Q: The target is YosT, an SPbeta prophage-derived putative transcriptional regulator from Bacillus subtilis.

Target sequence: MKITIEELPELRIAYFRNVGEYGGKQNKELMESFKKWAQLNGVFHNSVILGIPQDDPSITPKEECRYDVGVVLNEDFNVLQPAQVGKLPGGKYAVFLLDHTKEAVSEFWGNIFSEIEKNSLTMRGEPIIERYTSQMIDNHLCEVLVPIQ

Starting minibinder: NDDDDDDFWGSGDDDDNFLELRILAIAIAFILREAVQAMKRRGEPLPYTAEELGRRFLESVQRMVAEAN

Folding the sequences together gives this model.
Amino acid sequence: MKITIEELPELRIAYFRNVGEYGGKQNKELMESFKKWAQLNGVFHNSVILGIPQDDPSITPKEECRYDVGVVLNEDFNVLQPAQVGKLPGGKYAVFLLDHTKEAVSEFWGNIFSEIEKNSLTMRGEPIIERYTSQMIDNHLCEVLVPIQ
Amino acid sequence: NDDDDDDFWGSGDDDDNFLELRILAIAIAFILREAVQAMKRRGEPLPYTAEELGRRFLESVQRMVAEAN
């Protein structure tokens, strides 16, 4: 499994948010609505897209869990409704590059704790993030970003 | 751009559960990460090896995805 370490700056994002239980049909509807919005606003291609489960479901009631899908903004982009503007805090991340297939994603999740231990990494409490660049989308790749110390 | 549905969203009709797997895995990883970190802060031994934790985690996610459908 290929791991790189990235120091990310604080990023400005335009995002849609679902509030409710993770993994429901509402998340699929959110993703489809966001894709349509991003295409209409010219920010779908050549952009960095993030999937962010914001809340820890062990301490947040399931009806209050927030899932964000967003795009990193380049600067003076005027964000149109219904997208909201937010920030992704900077910091160090362990970046795992994966084939965007059920098999590769399942293998990643089965091995993540072993990889963290093997590389002597310490996870931070911030959200684990899925990241897609336009090149990754075209090549059926994705990244999982694990915040580390 | 005339690109069709792609694999990015899991909406290409290839795998109905792929988006669910991705989101549920991340959500459950919050729980396991906090539990592991809390045990390390207290100096307690982990009940499983990292490999066993990963396997058990993946099995739990897959079971939850199957039950949701």

A: Every structure and binding verdict here comes from computation rather than experiment.

Q: The first trial is G54L, in the binder's second helix. The starting design has no reliable pose, so Gly54's contacts are unknown. Is the variant predicted to be a stronger binder than the start?

A: No, weaker. It cannot be placed reliably either, so no contacts explain the result. The start remains the incumbent, the best design so far.

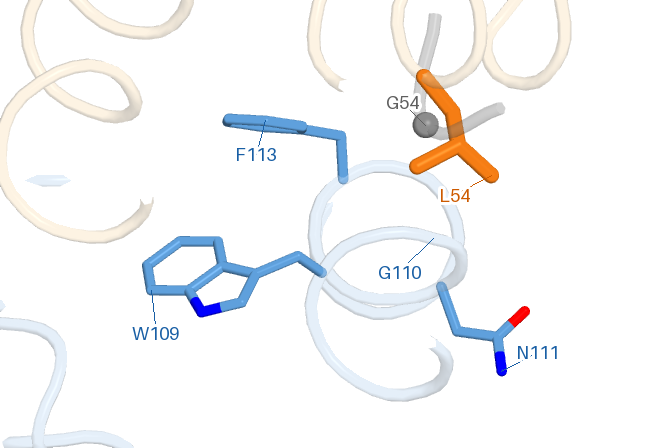
G54L is shown with the old residue gray, the new one orange, and target Trp109, Gly110, Asn111 and Phe113 blue. Only one of the repeated predictions is pictured each time, with dashes for its possible hydrogen bonds; the discussion ignores those that don't recur across predictions.

Q: L24S and A27Y come together in the first helix, again with no known contacts. What do they do to binding?

A: They weaken predicted binding. The pose stays uncertain, and neither substitution can be blamed separately.

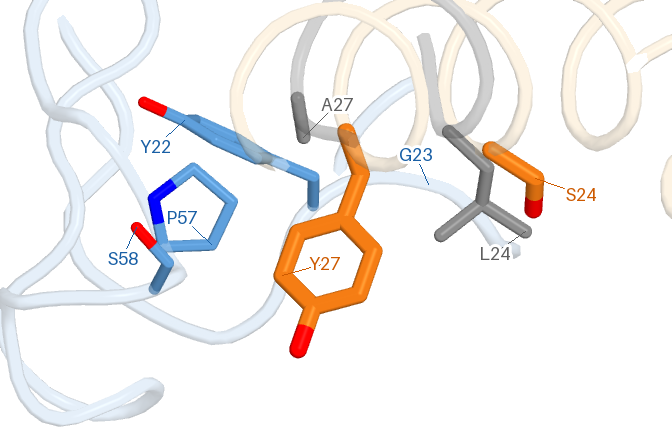
L24S and A27Y are shown with target Tyr22, Gly23, Pro57 and Ser58.

Q: F30R replaces a first-helix phenylalanine whose partners are likewise unknown. Is it affinity-enhancing, affinity-reducing or affinity-neutral?

A: Affinity-enhancing, by a large predicted margin, and F30R is carried forward. The binder now has a credible pose, with Arg30 hydrogen-bonding to the backbone of target Pro53, Gln54, Asp55 and Gly125 and lying against Asp56 and Pro127. Arginine can donate hydrogen bonds to backbone carbonyls, as phenylalanine cannot, which probably helps anchor the helix.

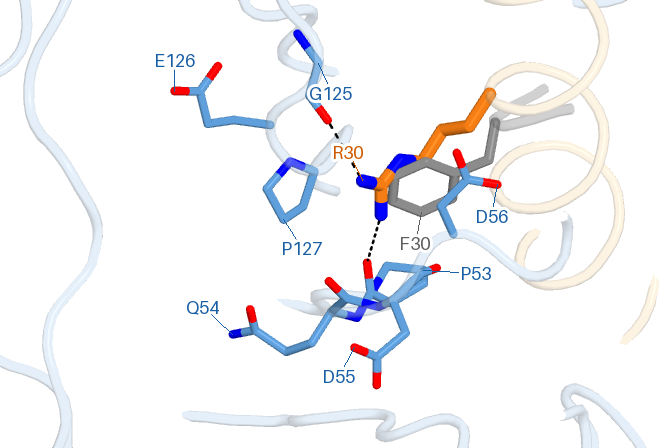
F30R is shown with target Pro53, Gln54, Asp55, Asp56, Gly125 and Pro127.

Q: Binder loop residue Trp9 rests against target Met31, Lys35, Phe44, Ile49 and Val69. Is the W9F variant a stronger binder than the incumbent?

A: No, it is predicted to be equivalent, so Trp9 stays. Phe9 keeps target Met31, Lys35 and Phe44, trading Ile49 and Val69 for Phe34. A smaller aromatic ring seems sufficient for this mostly hydrophobic patch.

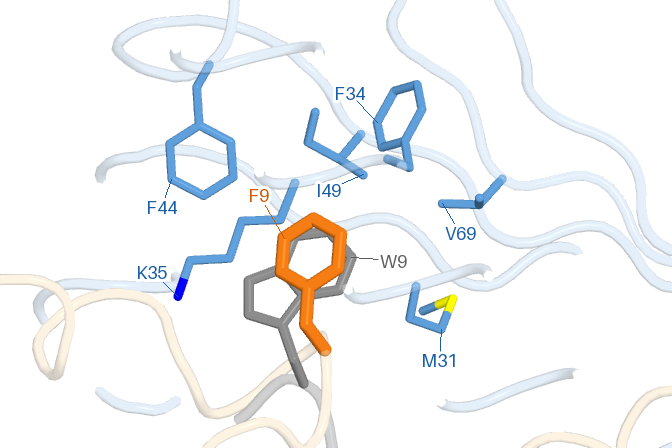
W9F is shown with target Met31, Phe34, Lys35, Phe44, Ile49 and Val69.

Q: Neighbouring Phe8 touches target Tyr132 and Ile137, and its backbone hydrogen-bonds to His100. What does F8R do to binding?

A: It greatly weakens predicted binding, leaving no dependable pose. A charged side chain is probably a poor replacement for a ring against these aromatic and aliphatic partners.

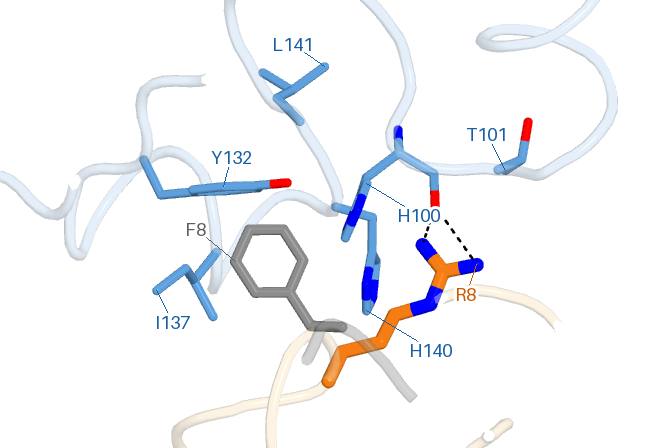
F8R is shown with target residues including His100, Tyr132 and Ile137.

Q: In the first helix, Phe18 lies against target His100, Thr101, Lys102 and Val105. How would you categorise F18S?

A: As sharply affinity-reducing in the prediction. The binder's placement again becomes uncertain. Serine is small and polar, and likely cannot cover the surface that the ring does.

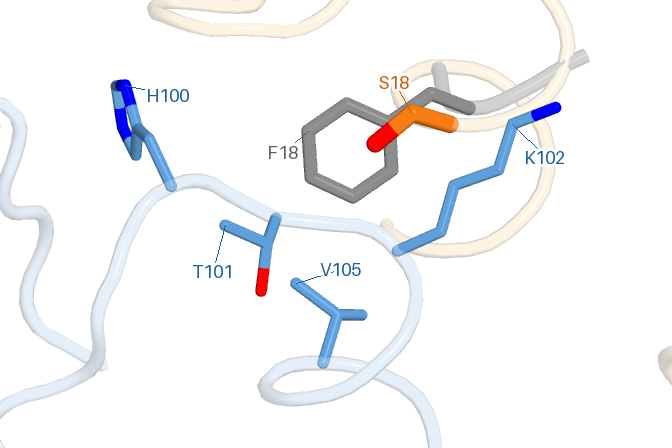
F18S is shown with target His100, Thr101, Lys102 and Val105.

Q: Glu20, on the same helix, touches target Gly23 and forms a salt bridge with Lys28. Is the E20M variant a stronger binder than the incumbent?

A: Yes, it is predicted to be stronger, and E20M joins F30R. Met20 keeps the Gly23 contact without the salt bridge, and binder Asp15 also loses its bridge to target Lys102. The contacts do not explain the gain, though an uncharged side chain may be easier than a carboxylate to shield from water here.

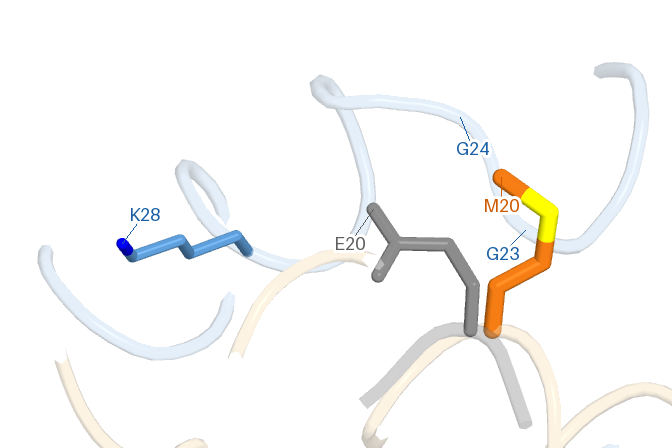
E20M is shown with target Gly23, Gly24 and Lys28.

Q: Leu53, in the second helix, leans on target Phe113. What does L53T do to binding?

A: It weakens modelled binding and is set aside. Thr53 still reaches Phe113, but binder Leu19 loses target Met31, and binder Ile23 loses target Pro53. The shorter, branched side chain may alter how the helices sit.

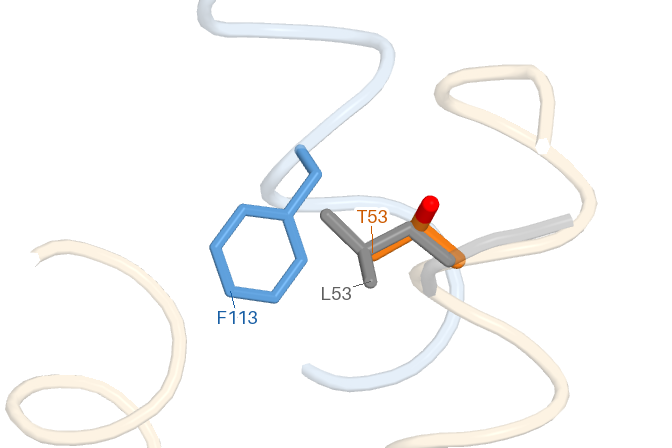
L53T is shown with target Phe113.

Q: First-helix Leu19 sits against target Asn27, Lys28 and Met31. Is L19F affinity-enhancing, affinity-reducing or affinity-neutral?

A: Probably affinity-reducing, though the prediction leaves some doubt. Phe19 keeps those partners and adds Gly23, while binder Arg22 loses its contacts with target Val105 and Tyr132. The bulkier ring may nudge the helix out of position. Leu19 stays.

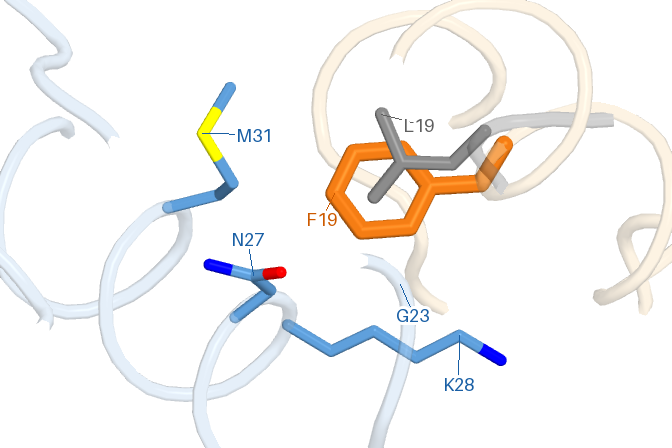
L19F is shown with target Gly23, Asn27, Lys28 and Met31.

Q: L53W changes the leucine beside target Phe113 to tryptophan. Is this variant a stronger binder than the incumbent?

A: No, it is computed to be equivalent and is not kept. Trp53 also contacts Phe113. There appears to be room for a large hydrophobic group, but the extra bulk finds no new target partner.

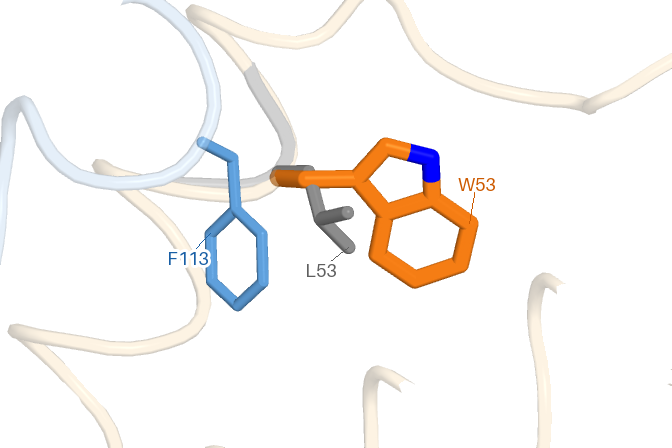
L53W is shown with target Phe113.

Q: Binder loop residue Asp6 contacts target His140, while binder Gly54 only grazes target Trp109, Gly110 and Phe113. What do D6N and G54I together do to binding?

A: They weaken predicted binding severely, and no trustworthy pose remains. Isoleucine may crowd the target helix, which would fit the earlier G54L result, but this trial cannot separate its effect from that of D6N.

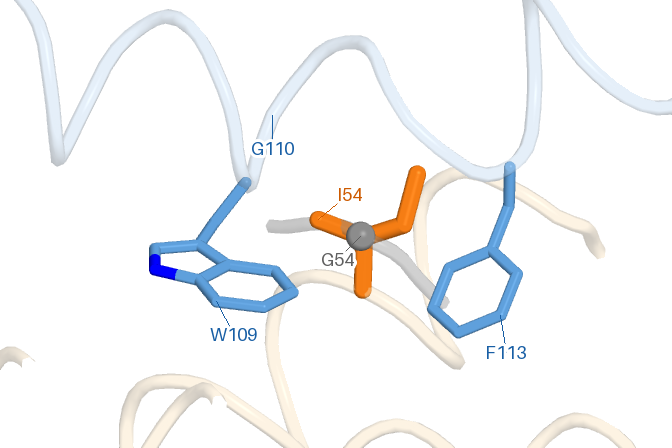
G54I is shown with target Trp109, Gly110 and Phe113.

Q: Second-helix Arg55 makes only glancing contact with target Gly110. How would you categorise R55Q?

A: As affinity-neutral in the prediction, so Arg55 stays. Gln55 hydrogen-bonds to the Gly110 backbone, but binder Phe8 and Arg22 lose hydrogen bonds to target His100 and Tyr132, respectively. The gains and losses may cancel.

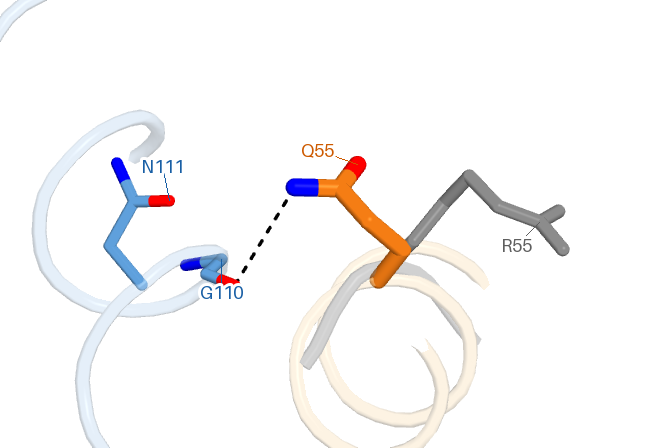
R55Q is shown with target Gly110 and Asn111.

Q: Binder Met20 rests on target Gly23. Is the M20R variant a stronger binder than the incumbent?

A: No, predicted binding is equivalent, and Met20 remains. Arg20 touches Gly23 and adds a hydrogen bond to its backbone. Since methionine and arginine fare alike, the earlier gain may reflect removing glutamate more than adding methionine.

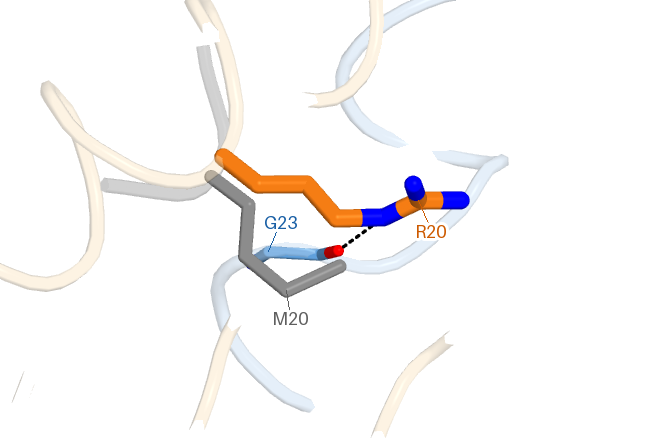
M20R is shown with target Gly23.

Q: First-helix Arg33 contacts target Met123, and second-helix Leu53 contacts target Phe113. What do R33Y and L53T together do to binding?

A: They strengthen predicted binding greatly, and both enter the incumbent. Tyr33 lies against target Ile116 and Met123 and hydrogen-bonds to the Met123 backbone, while Thr53 keeps Phe113. Binder Arg30 settles against target Gly125, giving up its Gln54 hydrogen bond and Pro127 contact.

L53T alone is unfavourable in the same background, so the gain points to R33Y. Tyrosine probably suits this site by offering both a ring for hydrophobic side chains and a hydroxyl for exposed backbone. Whether Thr53 helps once Tyr33 is present is untested.

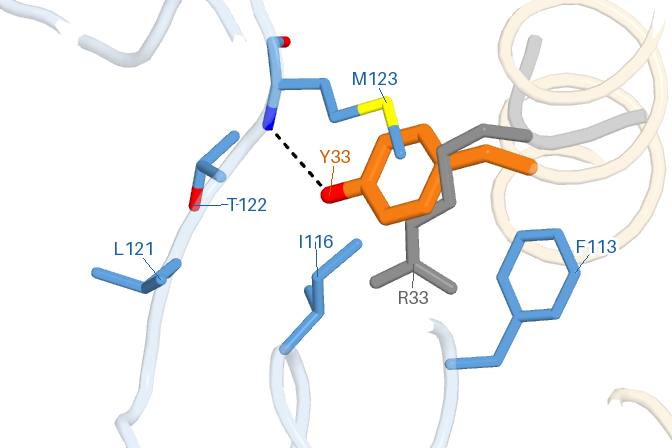
R33Y is shown with target Phe113, Ile116, Leu121, Thr122 and Met123.

Q: First-helix Ile26 meets target Pro53, Trp109, Ile128 and Glu130. Is I26A affinity-enhancing, affinity-reducing or affinity-neutral?

A: Affinity-neutral, as modelled, and Ile26 stays. Ala26 loses Glu130 but keeps the other partners, perhaps because the helix lies close enough for a methyl group to reach them.

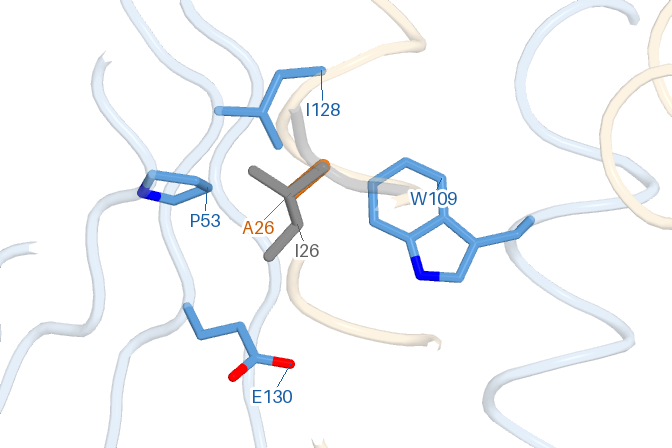
I26A is shown with target Pro53, Trp109, Ile128 and Glu130.

Q: Second-helix Ala50 sits against target Phe113, Ser114 and Glu117. What does A50F do to binding?

A: It weakens predicted binding and is dropped. Phe50 has the same partners, while distant binder Trp9 loses target Met31 and Val69. The ring may be too large for this spot and shift the binder.

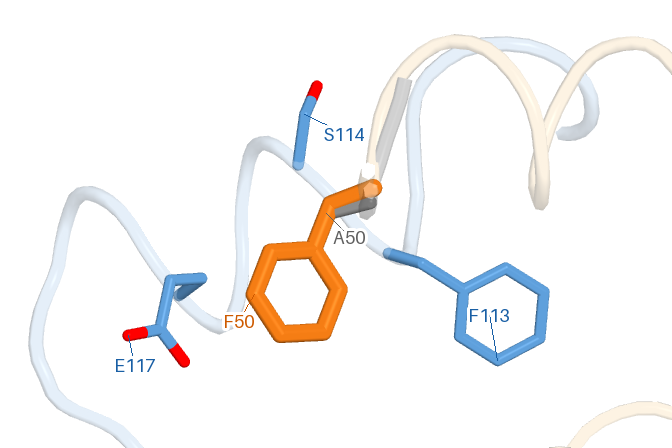
A50F is shown with target Phe113, Ser114 and Glu117.

Q: Which design ranks best overall?

A: The one carrying E20M, F30R, R33Y and L53T. It is predicted to bind far better than the start, with a confidently modelled interface.

Its sequence: NDDDDDDFWGSGDDDDNFLMLRILAIAIARILYEAVQAMKRRGEPLPYTAEETGRRFLESVQRMVAEAN

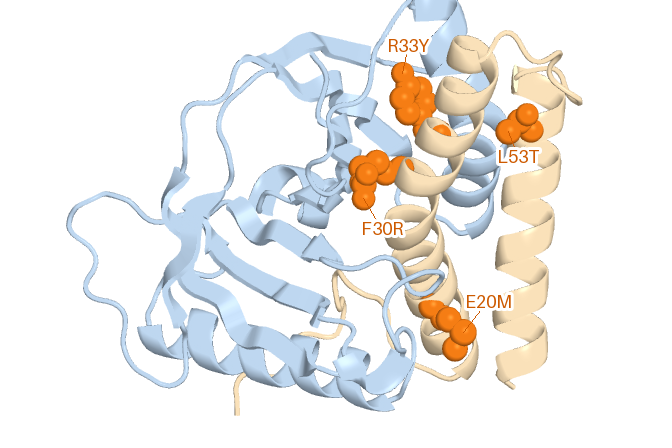
The whole final complex is shown with the target pale blue, the binder pale orange, and the side chains that differ from the start as orange spheres.

Q: What does this target want from a binder?

A: The predictions favour a first helix that reaches the target's loop backbone, with arginine at binder position 30 bonding to Gly125 and tyrosine at 33 bonding to Met123. They also favour phenylalanine at binder positions 8, against target Tyr132 and Ile137, and 18, against target His100 and Val105. Either tryptophan or phenylalanine serves at binder position 9, leucine is probably preferable to phenylalanine at 19, and methionine or arginine suits 20. Positions 26 and 55 tolerate alanine and glutamine, respectively.

Where the second helix faces target Phe113, the predictions favour small residues: alanine at binder position 50 and, less certainly, glycine at 54. Position 53 accepts leucine or tryptophan, while threonine comes out ahead only alongside Tyr33. The changes to avoid, on these predictions, are arginine at 8, serine at 18, glutamate at 20, and added bulk at 50 or 54.